The target was the osmoprotectant transporter activator from Noviherbaspirillum sp. UKPF54.

Target sequence: MTMPATASNAVDAARALLKQIQENFPVFRENKPLAIGIDKQLLAQMPDVNKKTLRIALGLHTGSSRYLKSMEKAVSRFNLDGTPAGDVDDTHRTHAAETLRARFKKAAEQKKAQQEALKAERQHAEKLRQLAEKFSPRH

Starting nanobody, numbered sequentially along the chain: QVQLVESGGGLVQAGGSLRLSCAASGITLGDASMAWYRQDPGKQRALVARILTSGSTNYDDSVKGRFTISRDNAKNTVHLQMNSLKPEDTAVYYCNALDEVWYLNYWGQGTQVTVSS

Folding the sequences together gives this model.
Amino acid sequence: MTMPATASNAVDAARALLKQIQENFPVFRENKPLAIGIDKQLLAQMPDVNKKTLRIALGLHTGSSRYLKSMEKAVSRFNLDGTPAGDVDDTHRTHAAETLRARFKKAAEQKKAQQEALKAERQHAEKLRQLAEKFSPRH
Amino acid sequence: QVQLVESGGGLVQAGGSLRLSCAASGITLGDASMAWYRQDPGKQRALVARILTSGSTNYDDSVKGRFTISRDNAKNTVHLQMNSLKPEDTAVYYCNALDEVWYLNYWGQGTQVTVSS
């Protein structure tokens, strides 16, 4: 069981590219809803960027909870230069809301399970401590 | 080149069942959120069921307990099992794929479901 080296390098390259994009473009830093075709606008300004790396980078950005929160209530999309680029489709607003709800529900269930596991560990440790105290020699 | 082709619609008596299928080409369904929408005459398309890339599902309240959305990644298909059908379920049903990276919606041509009383 090992991760392919090329897959790991591709994700690392995509994270570095995304950081560069966020540093250069406010629409990314501010998590504004992105224009359809934003990849072509980025390539026009950054022609040496690998297209596969860019796809992964955009997926990391648009799949983030911060971006989804912006999309959930979005009305307009924005070009790379910040100008309006059409409207957000209701299917995208609905999808964003459903994705966030599912993530919140899963996180709450995991936190509850962790708290219950910790409580069980504390109860077990206390039982062991009580048993040790009960059988300790009295001097 | 993304194509979504629905099948399995038709005429059925109330109380009956249908299984809709959506075959995808040009896209890997595991990478997209998939949904079934319906359209009544003169109305906008409305969500019936969605299955996210995570496997989480969401249903319109009117179909909960009667309809089940599922995904078969090996065959690159999505299904809608429709049980206990009612005349008000009569509509054109559309398969929808949402590409979360490029924010593109893909739609099939639709399949008619008619439920007679």
């Amino acid at each position: 069981m090992t991760m392919p080296a090329t897959a790991s390098n591709a994700v690392d390259a995509a994270r570095a590219l995304l950081k560069q994009i966020q540093e250069n473009f406010p629409v990314f830093r501010e998590n504004k809803p992105l224009a359809i075709g934003i990849d072509k606008q980025l390539l026009a300004q950054m022609p040496d960027v690998n297209k596969k790396t860019l796809r992964i980078a955009l997926g990391l950005h648009t799949g983030s909870s911060r971006y989804l929160k912006s999309m959930e209530k979005a009305v307009s999309r924005f070009n790379l230069d910040g100008t309006p680029a059409g409207d957000v489709d209701d299917t995208h607003r609905t999808h964003a809301a459903e994705t966030l709800r599912a993530r919140f529900k899963k996180a709450a269930e995991q936190k509850k399970a962790q708290q219950e596991a910790l409580k069980a560990e504390r109860q077990h440790a206390e039982k062991l401590r009580q048993l040790a105290e009960k059988f300790s020699p009295r001097h | 080149q993304v194509q979504l082709v629905e099948s399995g619609g038709g005429l059925v008596q109330a109380g009956g069942s249908l299984r809709l299928s959506c075959a995808a080409s040009g896209i890997t369904l595991g990478d997209a959120s998939m949904a079934w929408y319906r359209q009544d005459p003169g109305k906008q398309r409305a969500l019936v069921a969605r299955i996210l890339t995570s496997g989480s599902t969401n249903y319109d309240d009117s179909v909960k307990g009667r309809f089940t959305i599922s995904r078969d990644n090996a065959k690159n298909t999505v299904h809608l099992q429709m049980n206990s059908l009612k005349p008000e379920d009569t509509a054109v049903y559309y398969c929808n794929a949402l590409d979360e990276v490029w924010y593109l919606n893909y739609w099939g041509q639709g399949t008619q479901v008619t439920v007679s009383s």

All structures and binding outcomes here were computed, not measured.

The first design made the substitution D99L in the binder's CDR3. The starting nanobody, which served as the initial reference, had no reliable pose, so D99 had no assignable contacts. Carrying D99L, the binder was predicted to bind about as well as the reference. The pose remained uncertain, and the leucine was not kept.

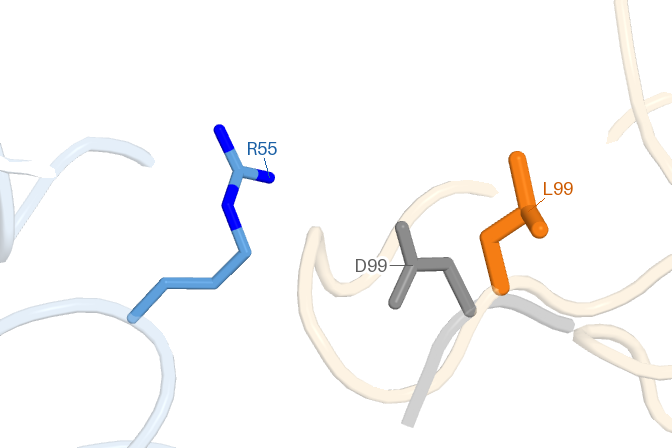
D99L near target R55, with the old side chain gray, the new one orange and target residues blue. Throughout, dashed lines are the polar contacts of just the one model drawn; the discussion ignores those that don't recur across predictions.

The second design put an aromatic ring at the same unplaced position, D99F. Next to the reference, this variant was predicted to bind worse. Again no dependable pose emerged, leaving no contacts to explain the result.

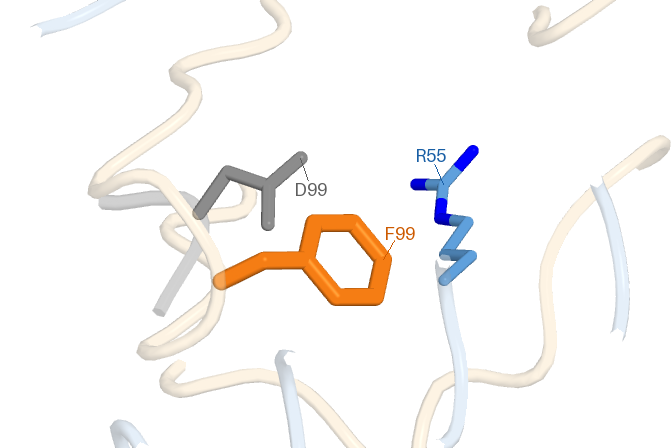
D99F with target R55.

The third design paired L52W in CDR2 with L104F in CDR3, replacing two leucines without known partners. The computed verdict was destabilizing for binding. The pose was still unresolved, and neither ring could be singled out as the cause.

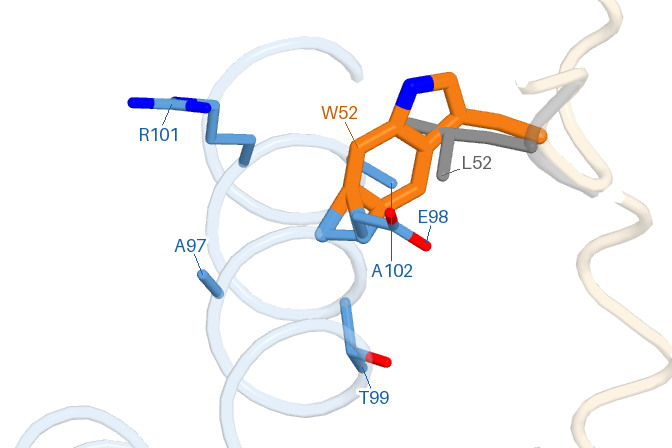
L52W with target E98, T99 and R101, the old binder overlaid on the new pose.

The fourth design changed L104, still without defined contacts, to lysine. With L104K, the binder was predicted to bind far better, and it became the reference. A credible pose appeared, with K104 against I36 in a target loop. Lysine can pack through its hydrocarbon stem while its charged tip stays solvated, which may have suited this site.

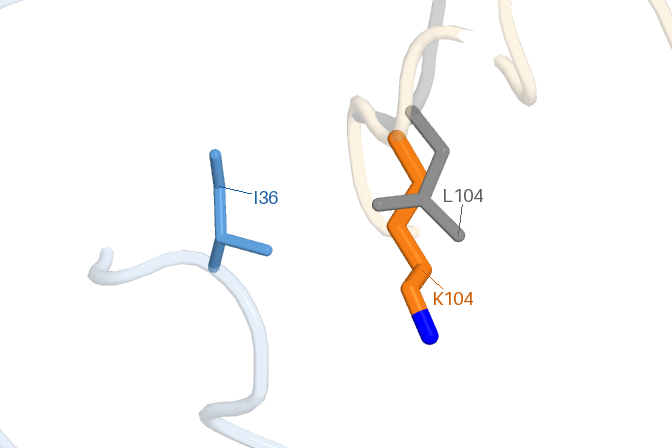
L104K with target I36.

The fifth design made S33G in CDR1, where the serine had only light contact with target H95. Relative to the reference, predicted binding was weaker. Glycine made no lasting contact, suggesting that the small hydroxyl side chain was useful beside H95, or that glycine loosened the loop.

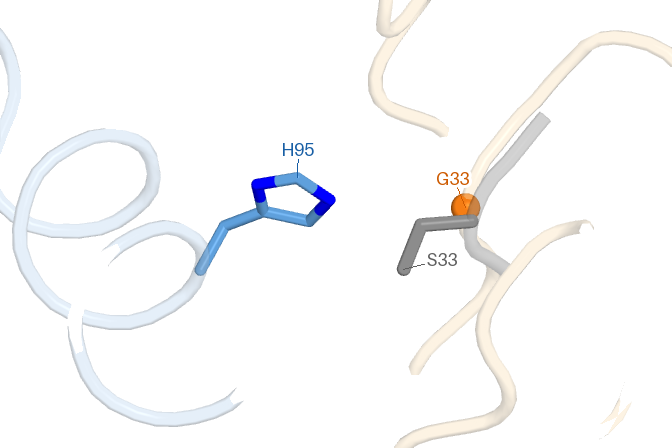
S33G with target H95.

The sixth design combined T28F in CDR1 with W102L in CDR3. T28 had no persistent partner, while W102 lay against target D39, R55 and L58. The pair was computed to stabilize binding and was carried forward. F28 stayed off the target, and L102 retained only D39. A smaller residue may have let CDR3 settle better, but neither substitution was tested alone.

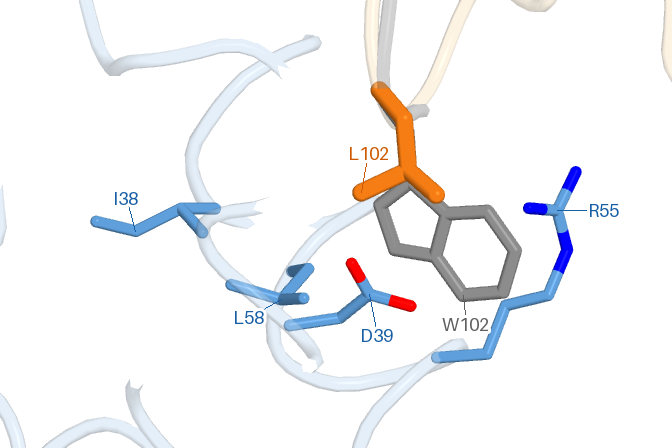
W102L with target D39, R55 and L58.

The seventh design made L98G and Y103F in CDR3. L98 rested on target H92 and H95. Y103 packed against M71 and H92, and hydrogen-bonded to H95 and, through a backbone contact, to H92. Carrying both, the binder was predicted to bind far worse. G98 lost contact, F103 shifted to T62, and binder V101 lost its backbone hydrogen bond to T62. Removing both the leucine side chain and the tyrosine hydroxyl probably undid the loop's hold on the two histidines.

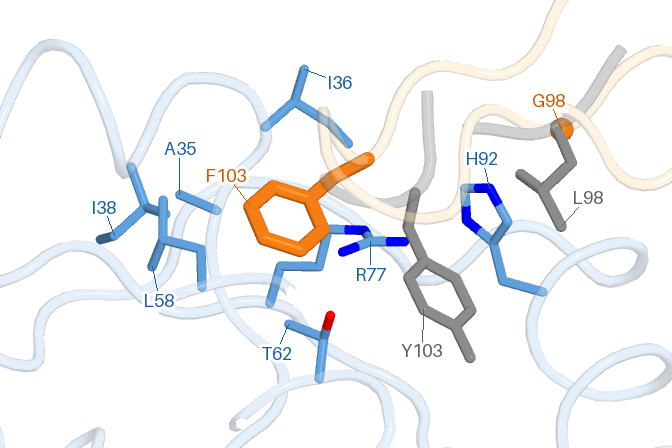
Y103F and L98G with target I36, L58, T62 and H92.

The eighth design made L52F, where the leucine just grazed target H95, E98 and T99. Next to the reference, the variant bound worse in the prediction. F52 packed against all three, but binder N58 lost its packing on E98, and L98 its packing on H92. The ring seemed to gain contact at the expense of other residues.

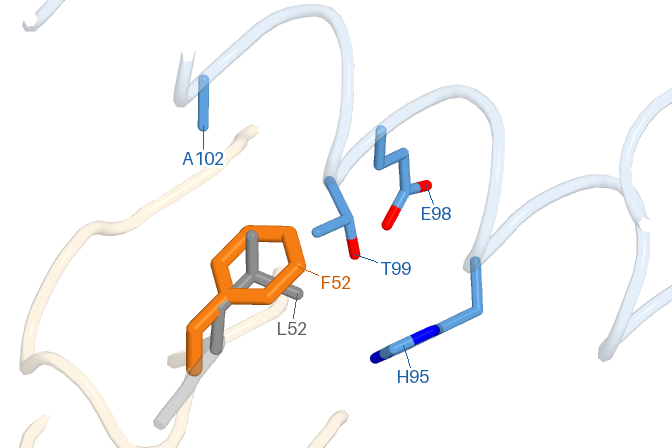
L52F with target H95, E98 and T99.

The ninth design joined L52F to E100S in CDR3. L52 had the same light contacts, while E100 packed on and hydrogen-bonded to target H95 and made a backbone hydrogen bond with T62. The computed effect was stabilizing, and this became the reference. F52 now covered T94, H95 and E98, while S100 only brushed T62 and H95. Binder S56 gained a hydrogen bond to E98 and Y103 packed on H95, although S33 lost a hydrogen bond to H95 and R50 lost its packing and salt bridge with E98. Since L52F alone had scored worse, E100S made the difference, perhaps by freeing room around H95 for the ring.

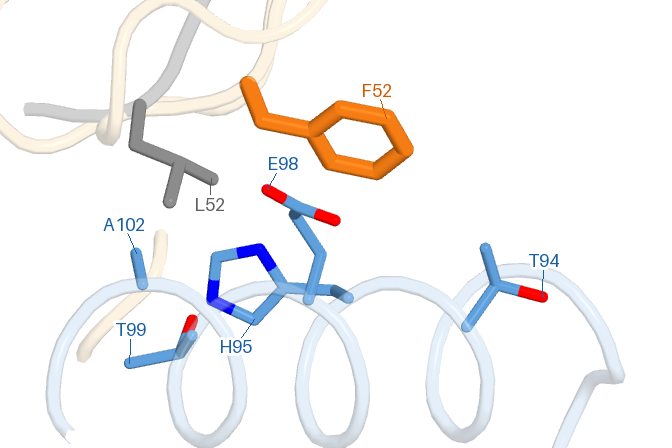
L52F with target T94, H95 and E98.

The tenth design made F52N and T53S in CDR2. F52 lay across target T94, H95 and E98, and T53 lightly touched H95 and T99. With these substitutions, the binder was expected to bind far worse. N52 scarcely reached T99, and S53 had no stable contact. Binder R50 and N58 picked up polar bonds to E98 as S56 lost its own, and Y103 gained target Y67. These gains apparently could not replace the ring's packing.

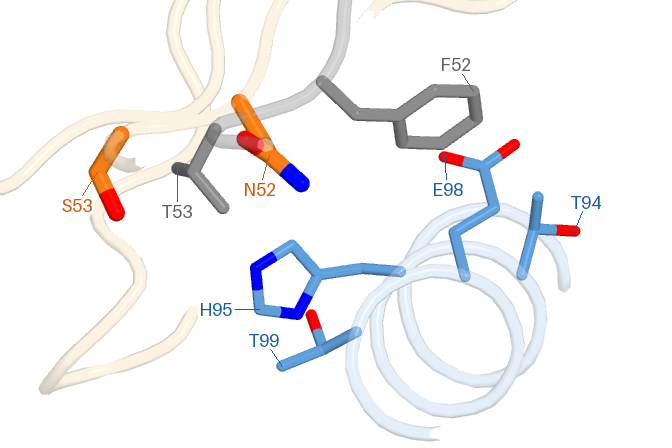
F52N and T53S with target T94, H95, E98 and T99.

The eleventh design combined R50K in CDR2 with N105D in CDR3, whose old residues had marginal contact with target T91 and H92, respectively. Compared with the reference, the variant was predicted to bind better, and both substitutions were kept. K50 remained marginal, D105 hydrogen-bonded to H92, and binder S33 regained its bond to H95. A carboxylate is a good partner for histidine, so N105D plausibly helped, though it was not isolated.

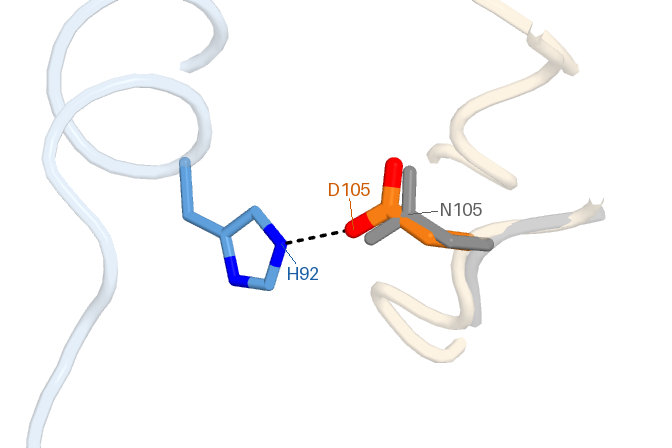
N105D with target H92.

The twelfth design made F52P, replacing the ring that sat on target T94, H95 and E98. It was modelled as destabilizing for binding. Proline had no sustained contact, and the binder lost hydrogen bonds from S33 to H95 and S54 to E98, along with L102's packing on L58. K50 gained a salt bridge to E98 and K104 packed on I36, but D105 came close to the like-charged target D89. Proline probably could not fill the space and may have distorted CDR2.

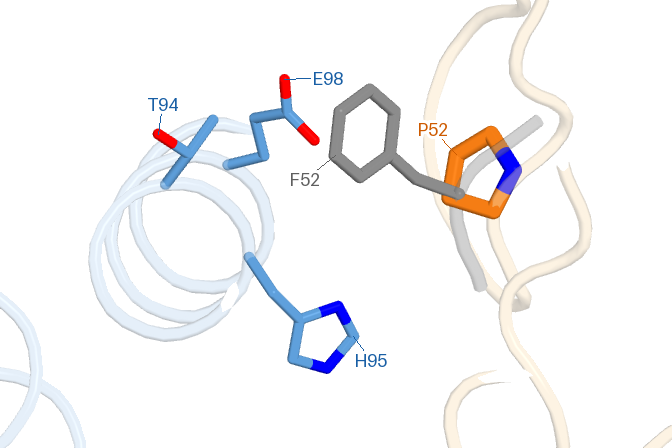
F52P with target T94, H95 and E98.

The thirteenth design made D99R and Y103L. D99 formed a salt bridge with target R55, and Y103 packed against M71, H92 and H95. Carrying the pair, the binder was predicted to bind worse. The pose changed, leaving R99 without a consistent partner and L103 with only a backbone hydrogen bond to H92. Charge repulsion from R55 and loss of aromatic packing could each have contributed.

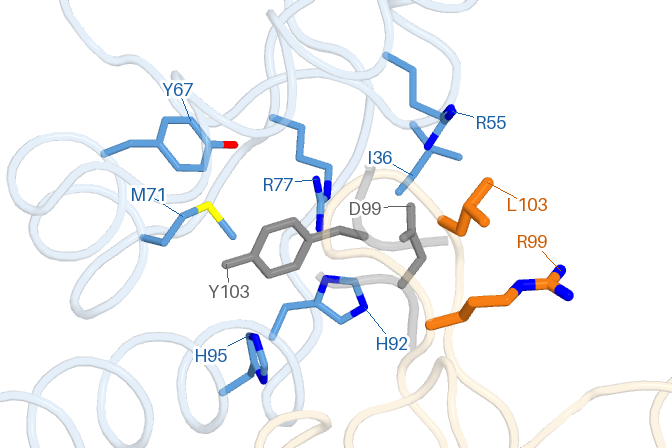
Y103L and D99R with target R55, M71, H92 and H95.

The fourteenth design made F52N alone, at the position packed against target T94, H95 and E98. Next to the reference, its predicted binding was weaker. N52 hardly touched E98. Binder K50 and N58 gained polar bonds to E98, but S33 and S54 lost their hydrogen bonds to H95 and E98. As with proline, this suggested that the ring also held its neighbours in place.

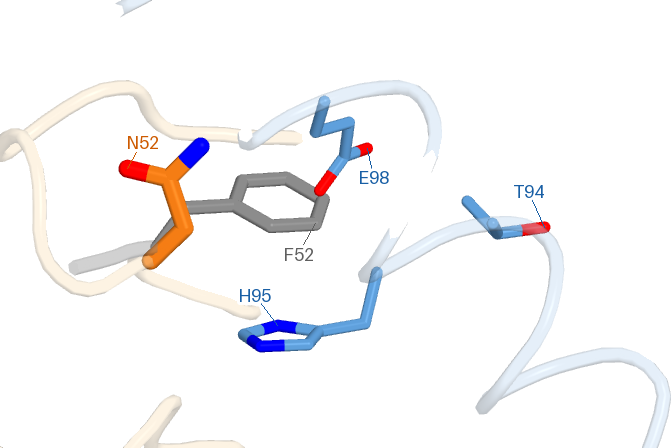
F52N with target T94, H95 and E98.

The fifteenth design paired F52W with Y103M. F52 contacted target T94, H95 and E98, and Y103 contacted M71, H92 and H95. The computed verdict was strongly destabilizing. W52 kept the old contacts and added T91, while M103 lost M71. Binder S33 and L98 lost their interactions with H95, and D105 its bond to H92. Either crowding by tryptophan or loss of the tyrosine could have disturbed the contacts around the histidines.

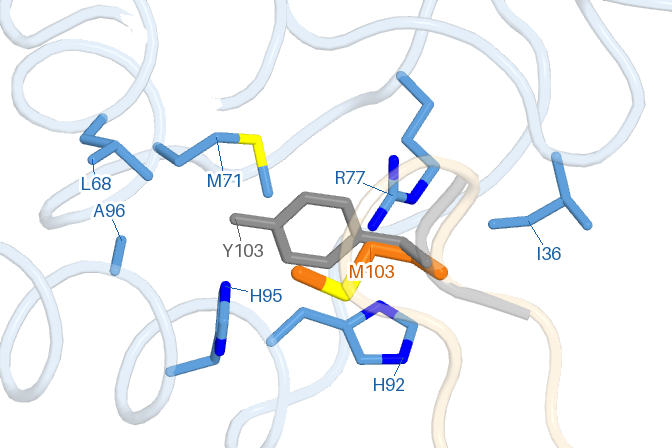
Y103M with target M71, H92 and H95.

The best design overall was the eleventh, carrying T28F, R50K, L52F, E100S, W102L, L104K and N105D. It had a confidently modelled interface and was predicted to bind far better than the start.

Final sequence: QVQLVESGGGLVQAGGSLRLSCAASGIFLGDASMAWYRQDPGKQRALVAKIFTSGSTNYDDSVKGRFTISRDNAKNTVHLQMNSLKPEDTAVYYCNALDSVLYKDYWGQGTQVTVSS

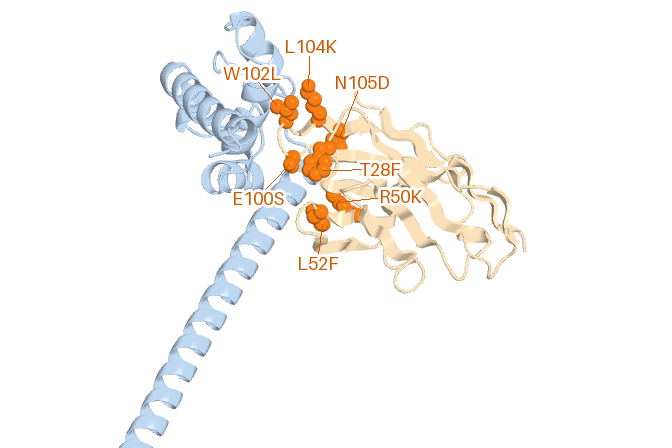
The final complex, with the target pale blue, the binder pale orange and side chains differing from the start as orange spheres.

The predictions favored a binder built around the target helix bearing H92, H95 and E98. Binder L98 and Y103 packed on both histidines, with Y103 also reaching M71, and F52 covered the helix best when paired with a small S100. Short polar residues supplied hydrogen bonds: S33 to H95, S54 and S56 to E98, and D105 to H92. Elsewhere, V101 and L102 packed on target L58, while complementary charges paired D31 and D99 with target R55, and K104 with D39. Lysine at 104 gave the largest predicted gain from a single substitution.

The predictions disfavored glycine at 33, proline or asparagine at 52, and phenylalanine at 52 alongside E100. Glycine at 98, arginine at 99, tryptophan at 52 and replacements for Y103 also looked best avoided, although these were tested only in pairs.